The target was the DUF4426 domain-containing protein from Xanthomonadaceae.

Target sequence: MRTTLTLLLGTALLLGCSAEPSSPPAGNPASSANQQEATARIGDTTVRATVLQTALLGELVADKYGIARADNQVMLLVGLRQGESSKEISVPARITATATDLRGQRHTIELRELHSGELLDYLGTVQVSLPDTLRFELDITLENGAHSTMRFNREFLPL

Starting minibinder sequence: MRKKIRRALKALLKRLEGEEVDREELFEMFAQLDEDDFIEFVRAMSEEFGDDDDDPFTVEQIIANLKLLFHLFGLPPVFKEKLERFRRRR

This is the structural model for those sequences.
Amino acid sequence: MRTTLTLLLGTALLLGCSAEPSSPPAGNPASSANQQEATARIGDTTVRATVLQTALLGELVADKYGIARADNQVMLLVGLRQGESSKEISVPARITATATDLRGQRHTIELRELHSGELLDYLGTVQVSLPDTLRFELDITLENGAHSTMRFNREFLPL
Amino acid sequence: MRKKIRRALKALLKRLEGEEVDREELFEMFAQLDEDDFIEFVRAMSEEFGDDDDDPFTVEQIIANLKLLFHLFGLPPVFKEKLERFRRRR
């Protein structure tokens, strides 16, 4: 009656089998900051956050959207969408955004509305010392009062 | 260059310049592109966004600008995965 410890080992192995390690062999960190859009869900609303080094933007694109290009600057672009495919619509939100660097310095990212046709996005910029990793934290409140916190890290290398 | 790729590129550029282009039509133009079409589209973008006979955009620059535009215009998100695979294949 004193063998209850053995059952714990078997259970641990079963839990490990459900891991889905998408460890793509492209572990090249040269452009990891631009690799993936961050996503989160709040009910039927999808949050999409894109981060880019502004020095990569073309002059026409940057000028059209009022984005200053700089080597040590990152932009954050956030959109909230409902629906599917070509029929997605934008959902407005209150967003508080911060980025924390590897030295522990926390920067508030001021967001402005950006309209492209009928779609709405929120855009802001933050300075970065290269190389660095920024930890983004977005506190998002929808008009119906739903609230969520979205966190993701992005690594930035010299261009 | 195939006609569907040229049409999609022209429509994207018109939309960027502020011309009225129906979003659902633009979406469907890009939704119809397969992987080989995507590669040709990226090459065509490099030629269009490069300065006149000057330095063309790098692959990294093309990808950044496309990610921004596809986000802003609500174009197929699966295209972003194709962009990432293209960058890795270099």

Nothing was measured at the bench: all structures and effects on binding described here were predicted by a model.

The first design changed the binder's Glu24 to Gln, Leu69 to Ile and Glu84 to Gln, and together these were predicted to be harmless. Glu24, in helix 2, had rested against target Ser86, and Gln24 hydrogen-bonded to it. In helix 4, Ile69 settled against target Val61, which the leucine had only grazed. In helix 5, Gln84 lay along target Gln35 and Gln36 and bonded to the Gln35 backbone. Binder Arg23, meanwhile, lost touch with target Leu119. The added contacts brought no net gain, and the starting design remained the current lead.

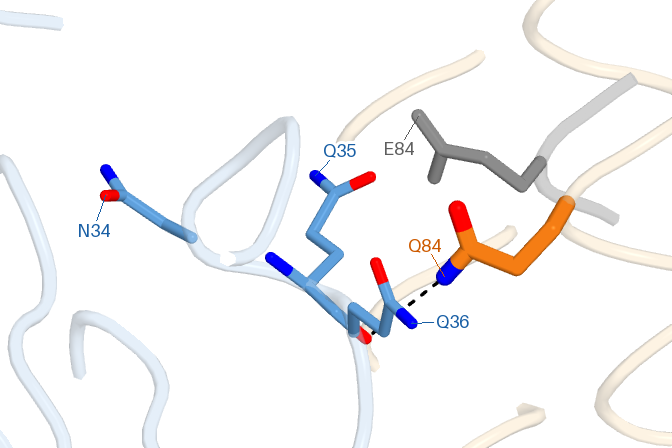
Glu84 to Gln near target Asn34, Gln35 and Gln36, with the old side chain in gray, the new one in orange and target residues in blue. Throughout, dashed lines are the polar contacts of just the one model drawn; the discussion ignores those that don't recur across predictions.

Changing Leu72 to His was strongly disfavored by the calculation. This helix 4 leucine had nestled among target Tyr65, Leu77, Leu114 and Asp121, and with histidine the model could not place the binder reliably. A polar imidazole ring was probably a poor match for such a largely hydrophobic patch.

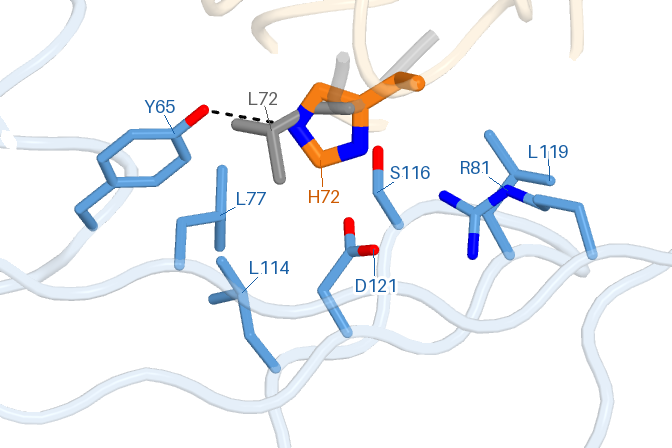
Leu72 to His, with target Tyr65, Leu77, Leu114 and Asp121 among the residues shown.

Leu68 to Val, a turn earlier on the same helix, came out level with the current lead in the prediction. The leucine had leaned on target Leu57, whereas the shorter valine met Met75 in a shifted pose. Binder Leu69 gained contact with target Val61, and binder His71 with target Val78 and the Gly79 backbone, while binder Leu72 lost target Leu114. One set of mostly nonpolar contacts seemed to have been traded for an equivalent one, and the change was not kept.

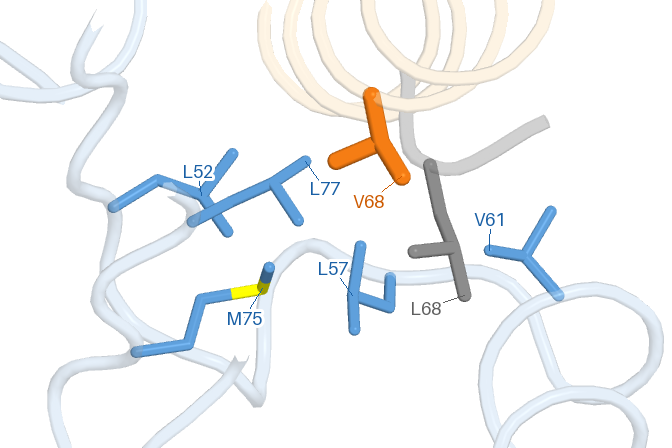
Leu68 to Val beside target Leu52, Leu57, Val61, Met75 and Leu77.

Replacing Arg23 with Phe was expected to reduce affinity sharply. From helix 2, the arginine had hydrogen-bonded to the backbone of target Ser86 and Glu88 and lain against Leu119. The phenylalanine design yielded no dependable binding arrangement. An aromatic ring can cover a leucine but cannot donate hydrogen bonds to a backbone, so those bonds were probably the important part.

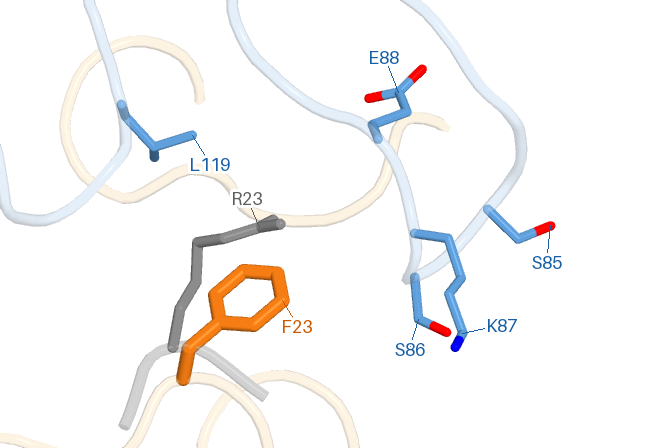
Arg23 to Phe near target Ser85, Ser86, Lys87, Glu88 and Leu119.

With Pro76 changed to Ser, the design came out ahead in the prediction. The proline, in helix 5, had made no lasting contact with the target. Serine hydrogen-bonded to target Glu37 and sat against Arg48, suggesting that a small hydrogen-bond donor suited this charged spot. Elsewhere, binder His71 gained target Thr50 and Val78, and binder Leu16 moved from target Val61 to Tyr65, so some of the benefit may have been indirect. This design became the current lead.

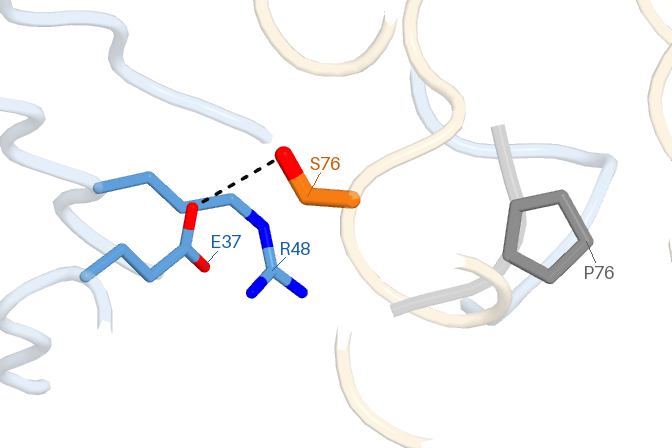
Pro76 to Ser near target Glu37 and Arg48, with the old binder laid onto the new pose.

Phe49 to Asp, in helix 3, was predicted to be harmful. In the current lead the ring had touched target Val61, but the aspartate found no stable partner. The pose shifted, parting binder Ser76 from target Arg48 and binder Pro77 from target Glu88. A short, charged side chain presumably could not replace the ring's nonpolar surface, and Phe49 was retained.

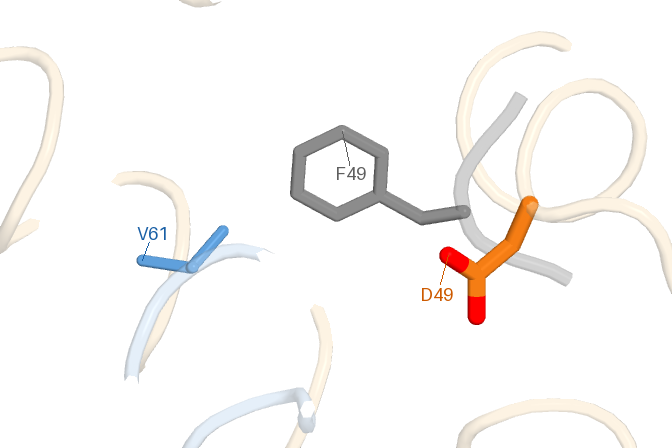
Phe49 to Asp beside target Val61.

The next design combined Asp52 to Lys, Val59 to Ser and Gln61 to Glu, and the calculation had no real preference between it and the current lead. Neither loop position 52 nor helix 4 position 59 engaged the target consistently, before or after. Glu61 lay against target Leu56 just as the similarly shaped glutamine had. As the pose adjusted, binder Arg23 added contact with target Ser86, binder Glu60 lost its hydrogen bond to target Ser31, and binder Pro77 left target Ser85 and Glu88. None of the changes was carried forward.

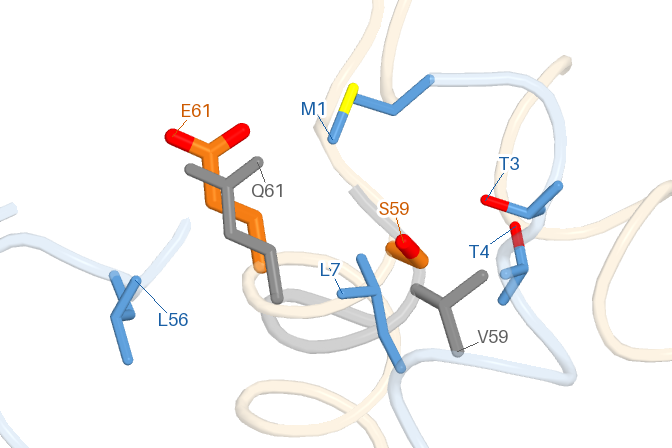
Gln61 to Glu and Val59 to Ser, shown with target Met1, Thr3, Thr4, Leu7 and Leu56.

Leu16 to Phe, Arg23 to Glu and Leu72 to Phe, made together, came out far behind in the prediction. Leu16, in helix 1, had touched target Lys64 and Tyr65, Arg23 had held the backbone of target Ser86 and Glu88, and Leu72 had filled the patch around target Leu77 and Leu114. No trustworthy complex emerged to show what the replacements did. Lost hydrogen bonds at position 23 or crowding by the larger rings were possible causes, but this design could not separate them.

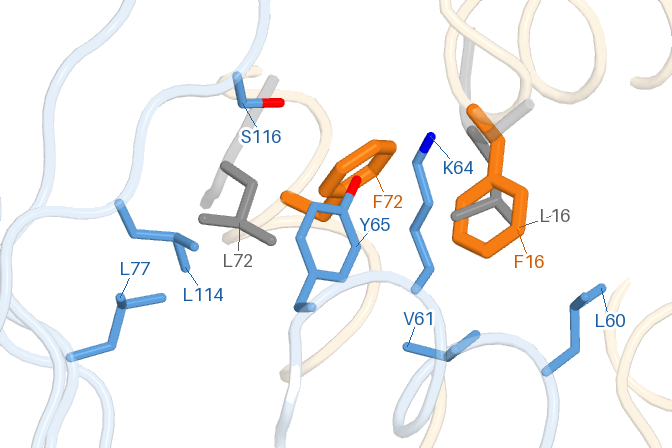
Leu72 to Phe and Leu16 to Phe, laid onto the earlier design's pose, with target Leu60, Val61, Lys64, Tyr65, Leu77, Leu114 and Ser116.

A design carrying Ile63 to Val, Ala64 to Ser and Arg89 to Val was disfavored by the calculation. Ile63 in helix 4 and Arg89 in helix 5 had only brushed target Ala33 and Ala26, respectively, and neither valine kept a contact. Ser64 stayed against target Leu56, putting a hydroxyl next to a hydrophobic side chain. Binder Phe73 gained target Ser116, but binder His71, Ser76 and Pro77 lost target Val78, Arg48 and Glu88, respectively. Binder Asp52 also came near the like charge of target Glu59. Several small costs may have added up, with no single change identifiable as the cause.

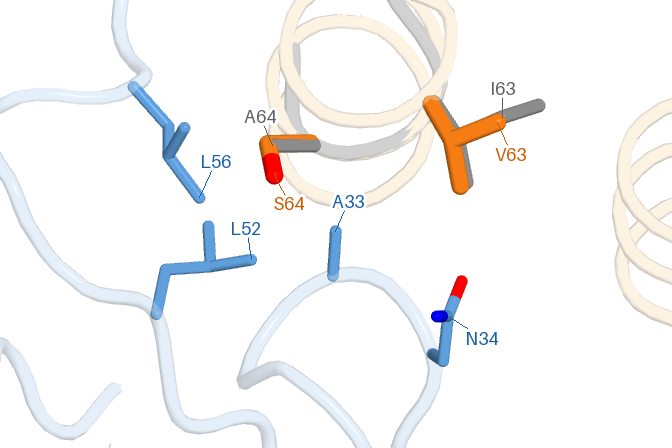
Ala64 to Ser and Ile63 to Val near target Ala33, Asn34, Leu52 and Leu56.

Phe86 to Tyr, in helix 5, was predicted to make little difference. Neither ring made a sustained contact with the target, so the added hydroxyl apparently had nothing there to bond with. The pose moved and binder Pro77 lost target Glu88, without evident cost. The current lead stayed as it was.

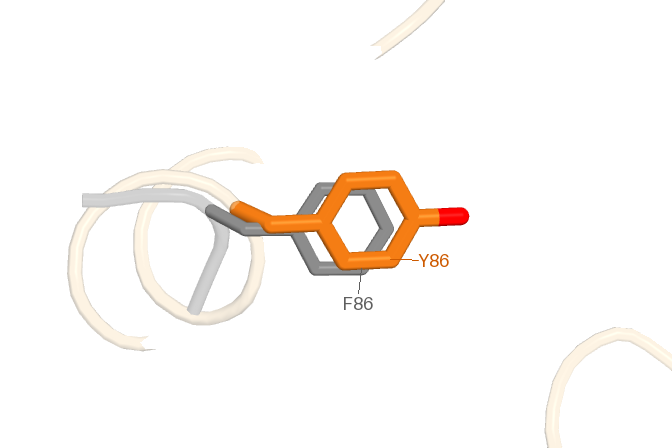
Phe86 to Tyr, with no target residue close enough to be drawn.

Shortening Glu17 to Asp in helix 1 was expected to leave affinity about the same. Both acids only skimmed target Lys64. With the charge preserved and the contact so marginal, side-chain length seemed unimportant, and the glutamate stayed.

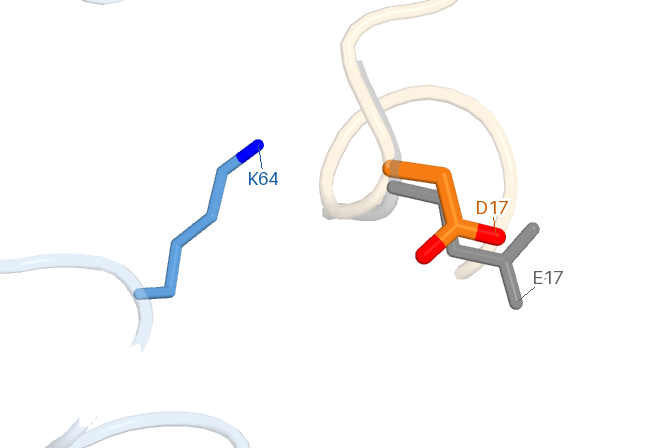
Glu17 to Asp near target Lys64.

Arg23 to Glu, this time alone, was predicted to be very harmful. The arginine's bonds to the backbone of target Ser86 and Glu88 vanished, along with its contact with Leu119. Glutamate made no lasting contact, and the binder took up a different pose. Like phenylalanine, it cannot donate the hydrogen bonds that arginine supplied, and its charge may also have been unwelcome near target Glu88. This change alone could have accounted for the poor prediction when it was combined with Phe16 and Phe72.

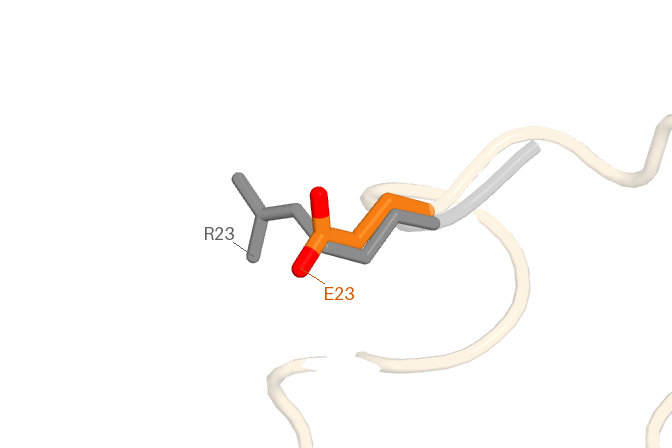
Arg23 to Glu, with the old binder laid onto the new pose and no target residue near enough to draw.

Another design brought together Leu16 to Phe, Glu28 to Asn and Lys67 to Gln, and was expected to enhance affinity. Where Leu16 had reached target Lys64 and Tyr65, the phenylalanine also covered Leu60 and Val61, and its backbone hydrogen-bonded to Lys64. Position 28, in helix 2, stayed clear of the target. In helix 4, Gln67 kept the lysine's contact with target Thr50 but gave up its bonds to the backbone of Ser32, Ala33 and Gln35. Binder Leu69 gained target Tyr65, and binder Arg23 lost target Leu119.

Broader hydrophobic coverage by Phe16 was a plausible source of the gain, although no design isolated it. All three changes were carried forward with Ser76 in the new current lead.

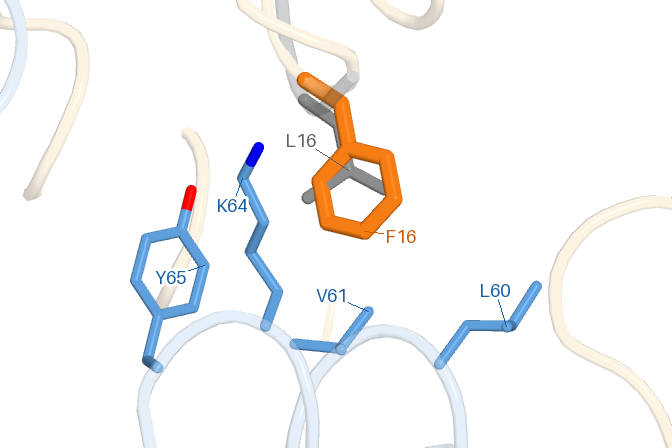
Leu16 to Phe against target Leu60, Val61, Lys64 and Tyr65.

The calculation heavily disfavored the combination of Gln67 to Arg, Leu68 to Arg and Phe73 to Asp, all in helix 4. Gln67 had rested on target Thr50, Leu68 had met target Leu57 and Met75, and Phe73 had lightly touched target Tyr65 and Leu119. With charges at these positions, the model could not settle on a binding mode. Burying charge against nonpolar residues, especially at position 68, was a likely problem, though the changes were not tested separately.

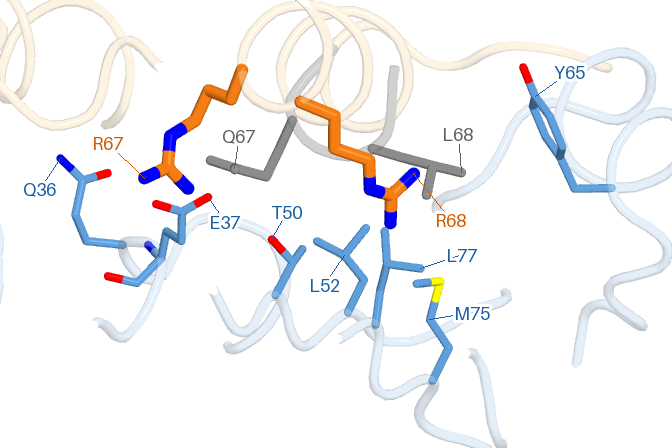
Leu68 to Arg and Gln67 to Arg, laid onto the earlier design's pose, with target residues including Thr50, Leu52, Met75 and Leu77.

Leu72 to Ile was predicted to be harmless. Isoleucine kept the contacts with target Tyr65, Leu77 and Leu114, losing only Asp121. Set beside the histidine result, this suggested that the patch needed an aliphatic side chain of about this size and tolerated different branching. With no gain, Leu72 was retained.

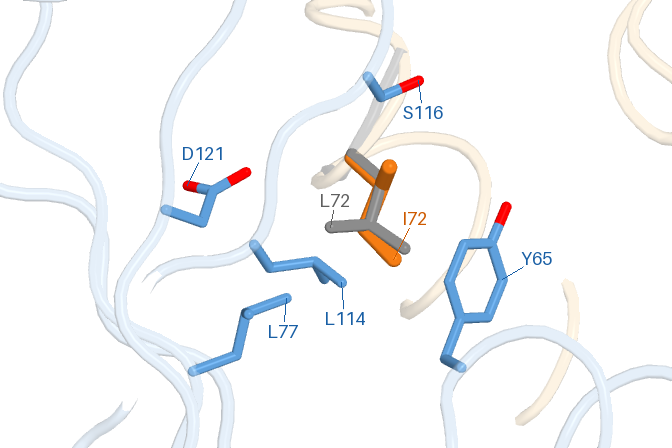
Leu72 to Ile among target Tyr65, Leu77, Leu114, Ser116 and Asp121.

When Phe27 in helix 2 was changed to Tyr, the design came out neither ahead nor behind in the prediction. Both rings lay against target Ser85 and Ser86, despite a shift in pose. The hydroxyl added no hydrogen bond to the target, so the ring itself probably provided the contact. The change was not adopted.

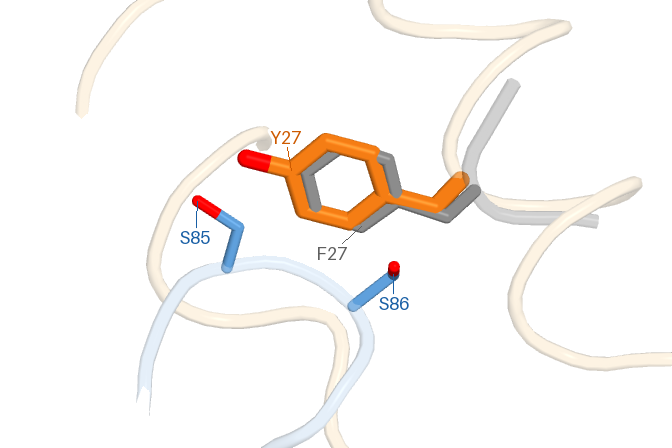
Phe27 to Tyr beside target Ser85 and Ser86.

Combining Phe27 to Tyr, Leu68 to Val and Leu72 to Ile was expected to leave affinity essentially unchanged. Tyr27 stayed on target Ser85 and Ser86, Val68 kept target Met75 but lost Leu57, and Ile72 held the hydrophobic patch without target Asp121. The pose shifted, and binder Glu60 came away from target Leu56. Changes that had been neutral singly were also neutral together, and the current lead stood.

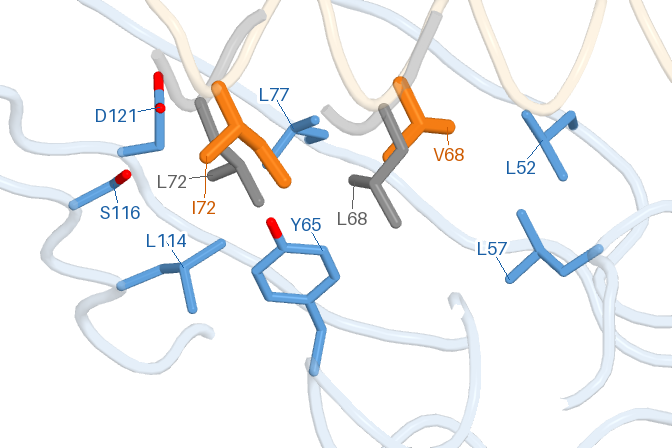
Leu72 to Ile and Leu68 to Val, with target Leu52, Leu57, Tyr65, Leu77 and Leu114 among the residues shown.

Phe16 to Lys put the design far behind in the prediction. The ring had spanned target Leu60, Val61, Lys64 and Tyr65, whereas lysine made no persistent contact. In the shifted pose, binder Arg15 exchanged its bond to the target Ser116 backbone for one with target Lys64. Binder Arg23 regained target Leu119 but lost its bond to target Ser86, and binder Glu24 left that serine too. A positive charge probably suited neither the nonpolar surface nor the target's neighboring lysine.

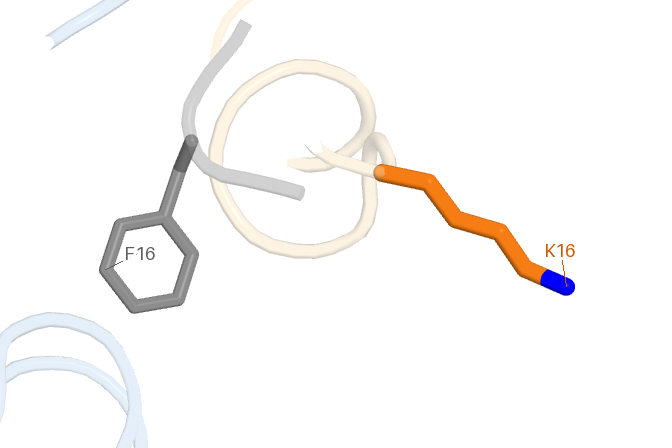
Phe16 to Lys, with the old binder laid onto the new pose and no target residue within drawing range.

The best design overall carried Leu16 to Phe, Glu28 to Asn, Lys67 to Gln and Pro76 to Ser. It came out far ahead of the starting design in the prediction, with a confidently modelled interface.

Final sequence: MRKKIRRALKALLKRFEGEEVDREELFNMFAQLDEDDFIEFVRAMSEEFGDDDDDPFTVEQIIANLQLLFHLFGLSPVFKEKLERFRRRR

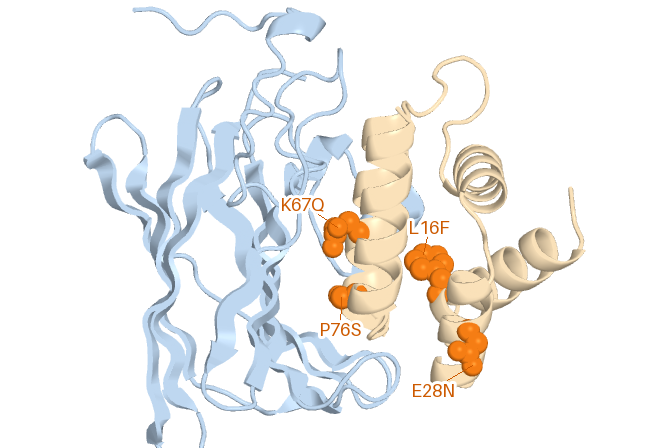
The whole final complex, with the target in pale blue, the binder in pale orange and side chains that differ from the start as orange spheres.

Taken together, the predictions favored a binder that covered the target's hydrophobic patches and added well-placed hydrogen bonds. Binder position 16 called for a large nonpolar side chain against target Leu60, Val61 and Tyr65, with Phe in the best design. Position 72 took Leu or Ile against target Tyr65, Leu77 and Leu114, position 68 took Leu or Val near target Met75, and Phe was preferred to Asp at position 49. Position 27 accepted either Phe or Tyr.

Among polar contacts, the calculation favored Arg23 bonding to the backbone of target Ser86 and Glu88, and a small donor, Ser76, beside target Glu37. Binder Asn65 bonded to the backbone of target Leu56 and Gly58, and binder His71 to target Thr50, Arg81 and Asp121, although neither was varied. The changes to avoid, according to the predictions, were replacing Arg23 with Phe or Glu and putting charged or polar side chains at positions 16, 49 and 72, and probably 68. Conservative changes at peripheral positions such as 17 and 86 were predicted to offer nothing.